Tuning a minibinder against a VapC toxin

The starting design is a 76-residue minibinder, modelled with one strand and one helix lying against its target, a VapC family toxin from a type II toxin-antitoxin system of Microbacteriaceae.

Target sequence: MIVHLDTSAVAKLVIEEAESAALAEKLDELASTGATLLTSALAETELRRLARRVGGLEQSAVTDVLARLTVVDLDRATYRQTGVLPGAALRSLDALHIASALQVAADLFATFDRLQEQAALDAGLTLLSVLEPGGGSTTPNT

Starting binder: MRLREKSIVAEKPQEGTPAASARKARALFRRIFEHIARKRGLIDPSWEMELVPGSAGRGSNGRPSRKYRLTITYLQ

Co-folded model of the target and the binder:
Amino acid sequence: MIVHLDTSAVAKLVIEEAESAALAEKLDELASTGATLLTSALAETELRRLARRVGGLEQSAVTDVLARLTVVDLDRATYRQTGVLPGAALRSLDALHIASALQVAADLFATFDRLQEQAALDAGLTLLSVLEPGGGSTTPNT
Amino acid sequence: MRLREKSIVAEKPQEGTPAASARKARALFRRIFEHIARKRGLIDPSWEMELVPGSAGRGSNGRPSRKYRLTITYLQ
């Protein structure tokens, strides 16, 4: 099993926010059953740029989280696929995350960005579902 | 059918000796290869791993890293 994280998902592992604990627990469970956790070199770039813009996010924290993941480069074929992904409103950097996941045949795509979620579904990816601790089918009806 | 190649380059922190780091990277890339070969139904697949030339080094933070290339060869 391959799980590919975009920048928003990696950010949850670096910064303690809502769903950070649930995401970390879910990823630990998947890794314990042999899942490989990947992210793109673009996610590293975006997170390090974010750390430059905001206080309280250290470069070392980004490094420590990325060291627990496999960071894949974006090759020419990935850039080529990015240019032809569906979605007229899909921006190039968002599309690169999708193409990165497709190039490794990811089973699950992890994101916390609504536009990214829709783009991943449109590209035929399955989303990683993260539920509250102790959660089950507690969603409203339908 | 034609012979095809696919490459994936990944970066991993160097932990322990270079040989130990290479063994961990090889185990990881075997899993990635097996996954892709199964999911895409590749015909007559094989793989190899190599250290990317010039990627080995020590960063100023004292945490050296290396890049490895997985090359998958198959018929299409």

Every structure and every verdict on binding here comes from computation, with no experiment behind it.

The binder's first strand pairs with a target strand, V9 and E11 making backbone hydrogen bonds to target D73 and V71. Alongside, the binder's first helix sets I32, H35 and I36 on a largely nonpolar patch formed by target I2, T36 and V104. Further along that helix, K39 forms a salt bridge with target D107. This design is the first baseline, and each round mutates the best design so far.

Round 1. I32T/K39Q changes two helix residues: I32, which rests on target I2 and T36, and K39, which lies against target A105 and pairs with D107. The variant underperforms badly in silico. T32 only grazes target I2, and Q39 makes a hydrogen bond to D107 in place of the salt bridge. Reduced nonpolar contact and the missing charge could both contribute, and this pair cannot separate them.

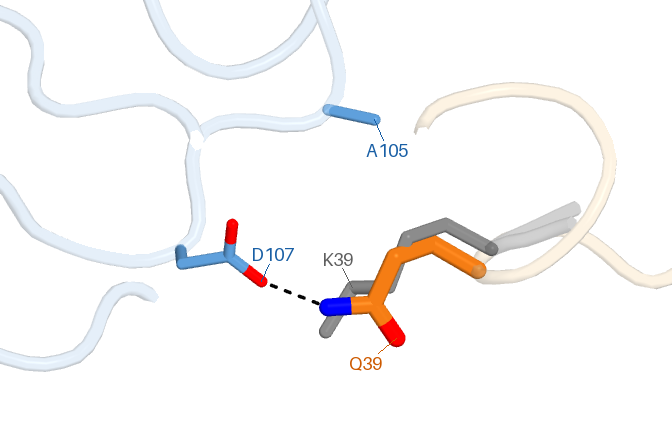
K39Q beside target A105 and D107, with the old side chain in gray, the new one in orange and target residues in blue. Throughout, dashed lines are the polar contacts of just the one model drawn; the discussion ignores those that don't recur across predictions.

Round 2. V9N alters a strand residue that touches target D73 and shares a backbone hydrogen bond with it. The result is a predicted loss. N9 keeps both interactions, so the contacts do not explain it. One possibility is that valine, being beta-branched, supports the strand's shape better than asparagine.

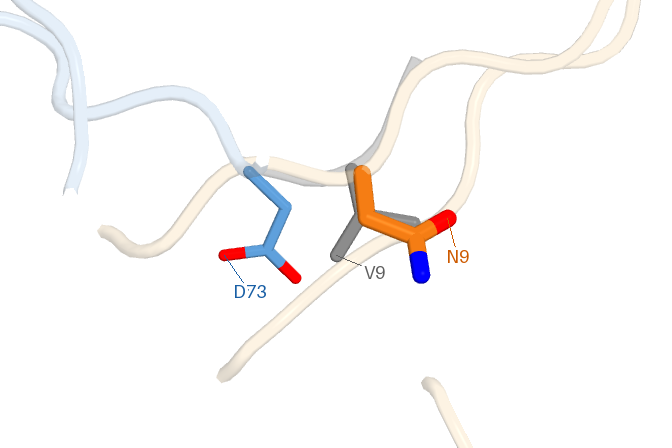
V9N next to target D73.

Round 3. K39G replaces the lysine that lies along target A105 and reaches D107. It is predicted to destabilize the complex severely. Glycine makes no lasting contact, and binder H35 loses its hydrogen bond to the target A105 backbone. The missing salt bridge is a likely cause, though glycine may also loosen the helix.

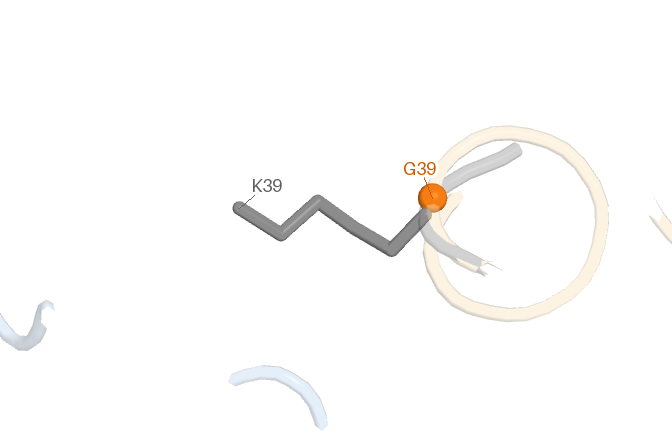
K39G, with the old binder overlaid on the new pose and no target residue near enough to draw.

Round 4. A10L/V52I combines a mutation at strand residue A10, which sits against target V72, with one at a loop position that has no regular target partner. The pair is inferior by the score. L10 touches target T70 as well as V72, while I52 stays uninvolved. Leucine may crowd the paired strands, but a cost from the loop mutation cannot be excluded.

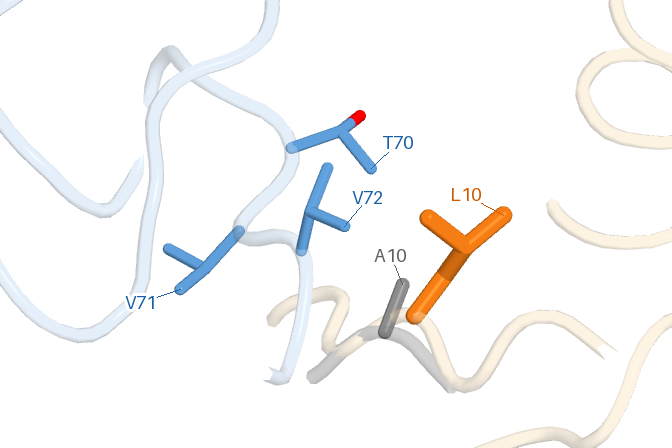
A10L facing target T70, V71 and V72.

Round 5. H35Y swaps the helix histidine that leans on target I2 and hydrogen-bonds to the backbone of A105. The predicted loss is large. No reliable binding pose emerges, so the tyrosine's contacts cannot be read. Plausibly the longer ring cannot reproduce histidine's combination of snug fit and well-placed hydrogen bond.

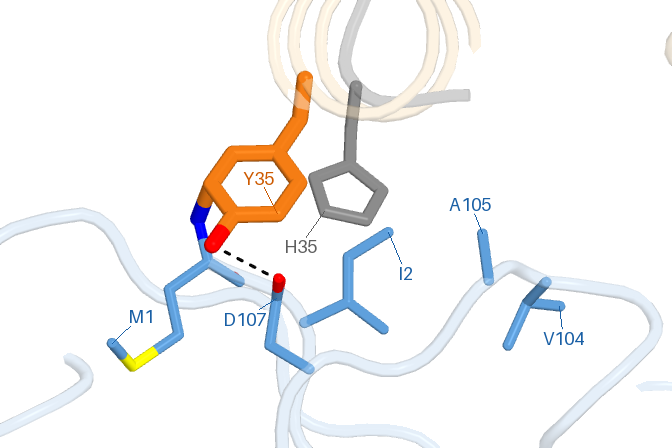
H35Y among target M1, I2, V104, A105 and D107.

Round 6. I36F/K67R changes a helix residue touching target V104 and a lysine on the fourth strand that pairs with target D73. Together they are predicted to be deleterious. F36 spreads over target V104 and A105, and R67 keeps the salt bridge. These contacts offer no clear explanation, although the ring may fit less comfortably than isoleucine.

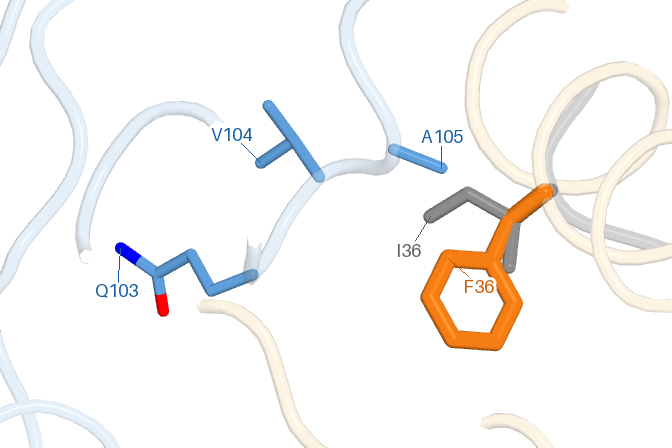
I36F near target Q103, V104 and A105.

Round 7. K12E/P13I mutates neighbours on the first strand, where K12 hydrogen-bonds to the backbone of target L69 and P13 rests on target A67. This brings a large predicted gain and becomes the baseline. E12 hydrogen-bonds to target T70 and its backbone, while I13 stays on A67. Binder I32 now reaches target L38 and T70, and binder E11 is no longer close to the like-charged target E44. Proline lacks a backbone NH and suits strands poorly, so replacing it may let the interface settle, but this round alone cannot credit either mutation.

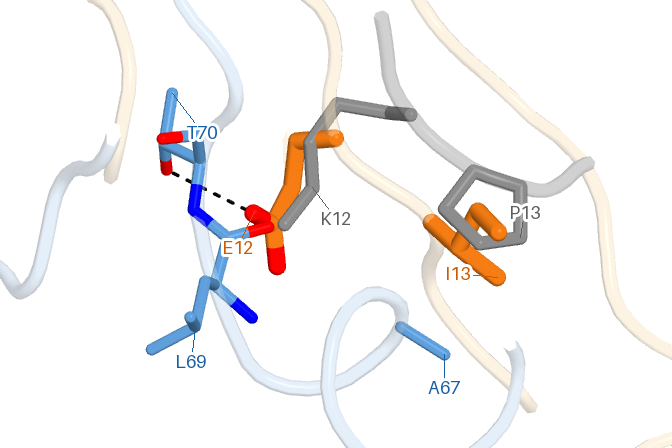
K12E/P13I alongside target A67, L69 and T70.

Round 8. S60P puts proline at a loop position with no consistent target contact in the baseline. It is predicted to be neutral and is not kept. P60 touches target D64, while binder H35 gives up a hydrogen bond it makes to target D107 in the baseline. These changes may cancel, or neither may matter much.

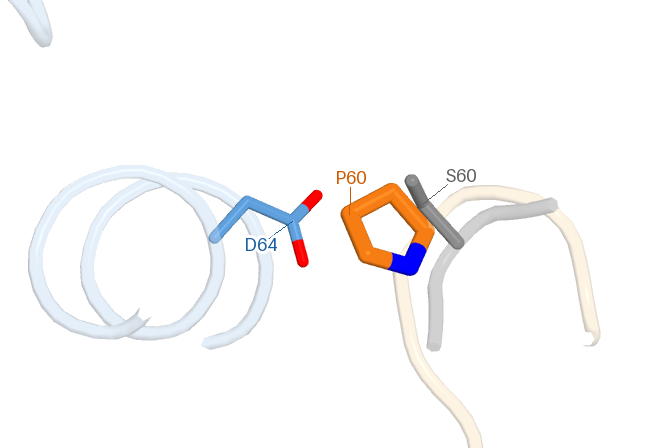
S60P beside target D64.

Round 9. K6R/R31F alters strand residue K6, close to the similarly charged target R80, and helix residue R31, which just brushes target G34 and T36. The variant is far inferior by the score. R6 makes only glancing contacts, and F31 settles on target M1, I2 and T36. Meanwhile binder I32 loses target L38 and T70, and binder H35 loses target M1. The new ring may displace its helix neighbours, though the mutation at position 6 could also be responsible.

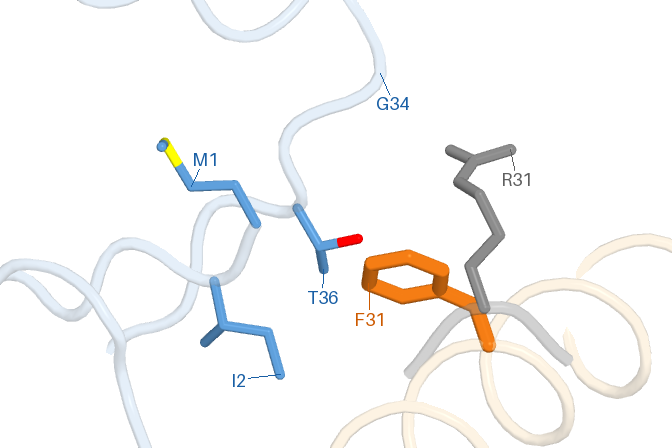
R31F with target M1, I2, G34 and T36.

Round 10. I8M exchanges a strand isoleucine lying against target Q103 for a more flexible side chain. In silico it performs about as well as the baseline, which stays in place. M8 touches target V104 as well as Q103, and binder H35 again drops its bond to target D107. The position seems to accept either nonpolar residue.

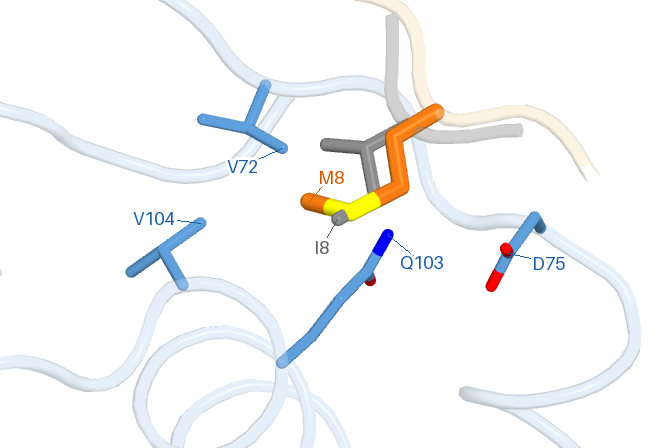
I8M near target V72, D75, Q103 and V104.

Round 11. I32R/H35M replaces I32, which now covers target T36, L38 and T70, and H35, which touches target M1 and I2 and hydrogen-bonds to D107 and the A105 backbone. The pair is predicted to be strongly deleterious. The binder can no longer be placed with confidence. A charge in a mostly nonpolar site and the removal of histidine's polar ring are both plausible causes.

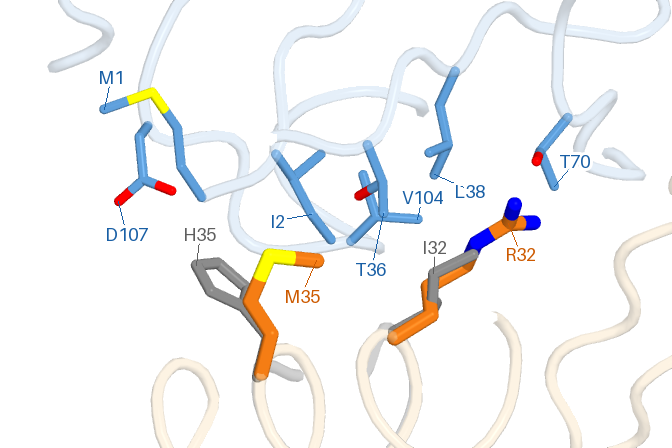
I32R/H35M overlaid on the earlier design's pose, with target M1, I2, T36, L38, T70, V104 and D107.

Round 12. E12K restores lysine in place of the glutamate that hydrogen-bonds to target T70. It outperforms the baseline in silico and is carried forward. K12 bonds to the backbone of target A67 and lies against L69. Lysine may suit this spot because it can donate a hydrogen bond to a backbone carbonyl, which glutamate cannot. The new baseline differs from the start only by P13I, so the predicted gain in round 7 can be traced to that mutation.

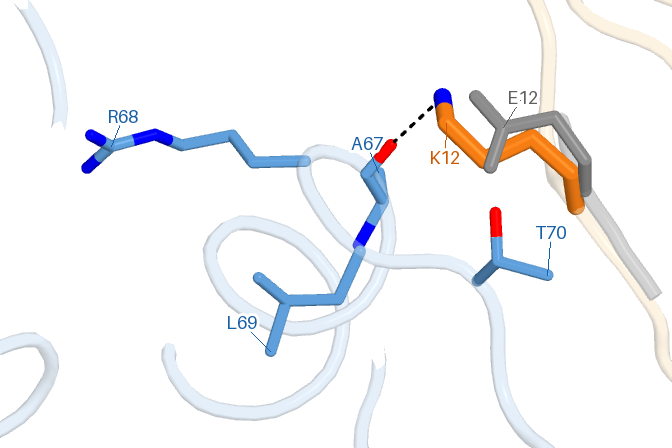
E12K beside target A67, R68, L69 and T70.

Round 13. K12D/K39R replaces two binder lysines, the first contacting target A67 and L69, the second target A105 and D107. A large predicted loss follows. The pose shifts, D12 finds no lasting partner, and binder E11 is back near target E44. R39 keeps the salt bridge but no longer rests on A105. The short, acidic aspartate is the likelier cause, given that glutamate also trails lysine at position 12.

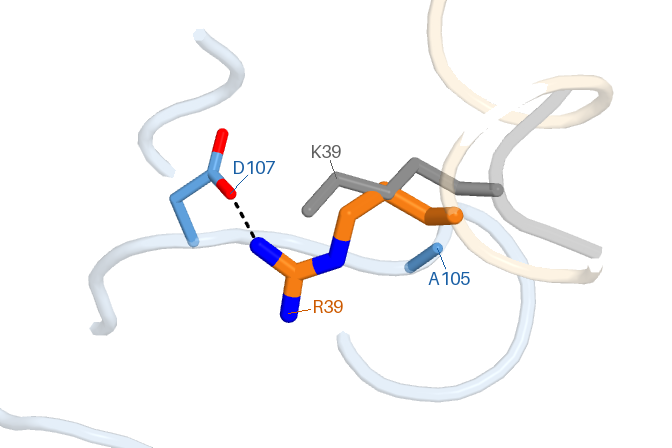
K39R, from the K12D/K39R variant, with target A105 and D107.

Round 14. S7L/K39R pairs the same arginine mutation, at the lysine facing target A105 and D107, with a change to strand residue S7, which skims target D75. By the score it is level with the baseline, and it is not adopted. L7 makes only faint contacts, and R39 preserves both of lysine's interactions. Either positive residue appears to serve here, which points further toward K12D as the problem in round 13.

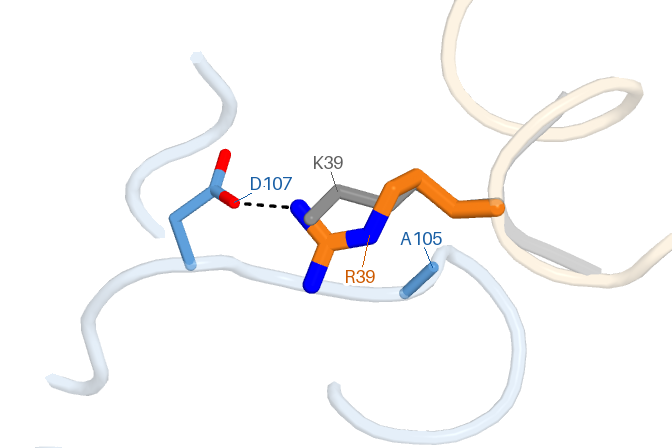
K39R, from the S7L/K39R variant, with target A105 and D107.

Round 15. A10Y puts an aromatic ring where alanine meets target V72. It is predicted to destabilize the complex. Y10 reaches target L38, T70, V72 and V104, but binder I32 loses its contact with L38. As with leucine in round 4, extra contact brings no predicted benefit, perhaps because a large side chain intrudes on space that is already well filled.

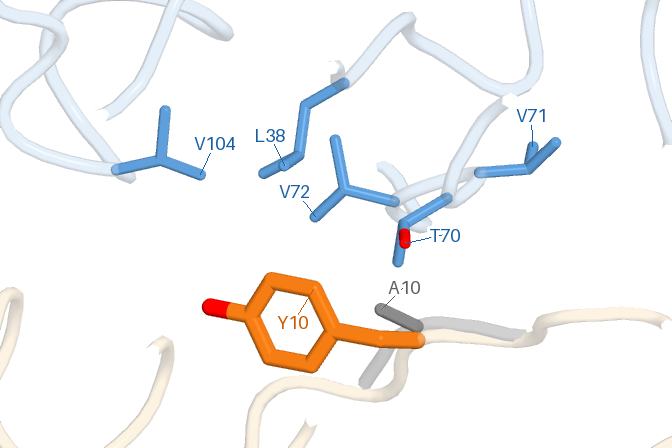
A10Y among target L38, T70, V71, V72 and V104.

Round 16. K6A removes the binder's positive charge near target R80. The variant underperforms by a wide margin in silico. A6 has no persistent contact, binder I32 loses target L38 and T70, and binder E11 again approaches target E44. Local contacts do not explain this, since relieving a repulsion should help. The lysine may instead help hold the binder's overall orientation.

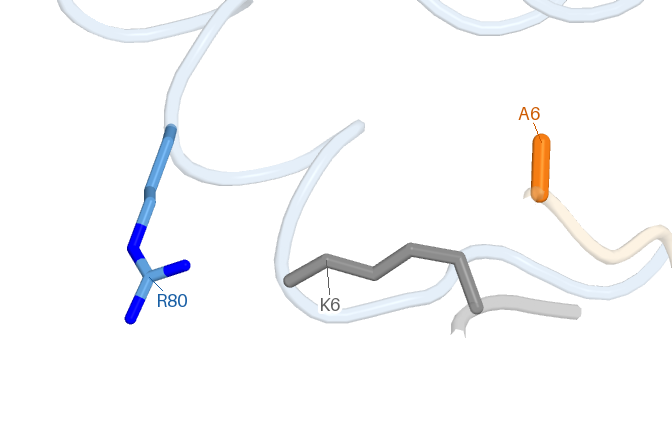
K6A near target R80.

The best design overall is the one from round 12. It carries the single mutation P13I, is far superior to the start by the score, and has a confidently predicted interface.

Final binder: MRLREKSIVAEKIQEGTPAASARKARALFRRIFEHIARKRGLIDPSWEMELVPGSAGRGSNGRPSRKYRLTITYLQ

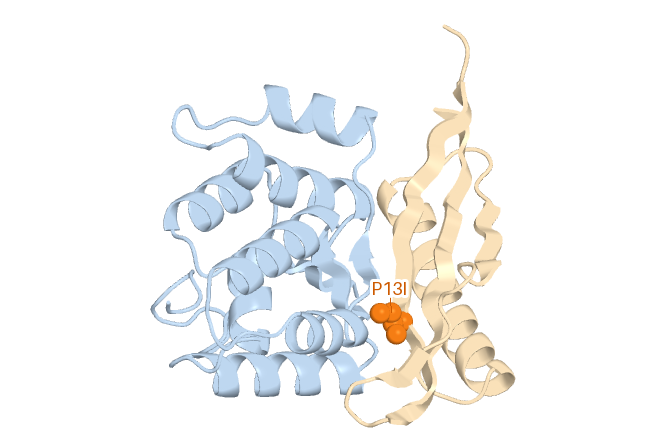
The final complex, with the target in pale blue, the binder in pale orange and the P13I side chain as orange spheres.

Against this target, the predictions favor a binder strand paired with target V71 and D73. On that strand they prefer valine to asparagine at 9, a small alanine at 10, lysine at 12 to reach the target backbone, and isoleucine over proline at 13, against target A67. They also favor keeping binder K6, although its role is unclear.

On the binder helix, they favor isoleucine at 32 and 36 to cover the patch around target I2, L38 and V104, histidine at 35 for both packing and hydrogen bonding, and a long, positive side chain at 39 for target D107. The evidence for 32 and 36 comes only from paired mutations. The changes to avoid, by these predictions, are an acid at 12, loss of the charge at 39, and added bulk at 10 or 35. Touching more of the target is not enough to produce a predicted gain.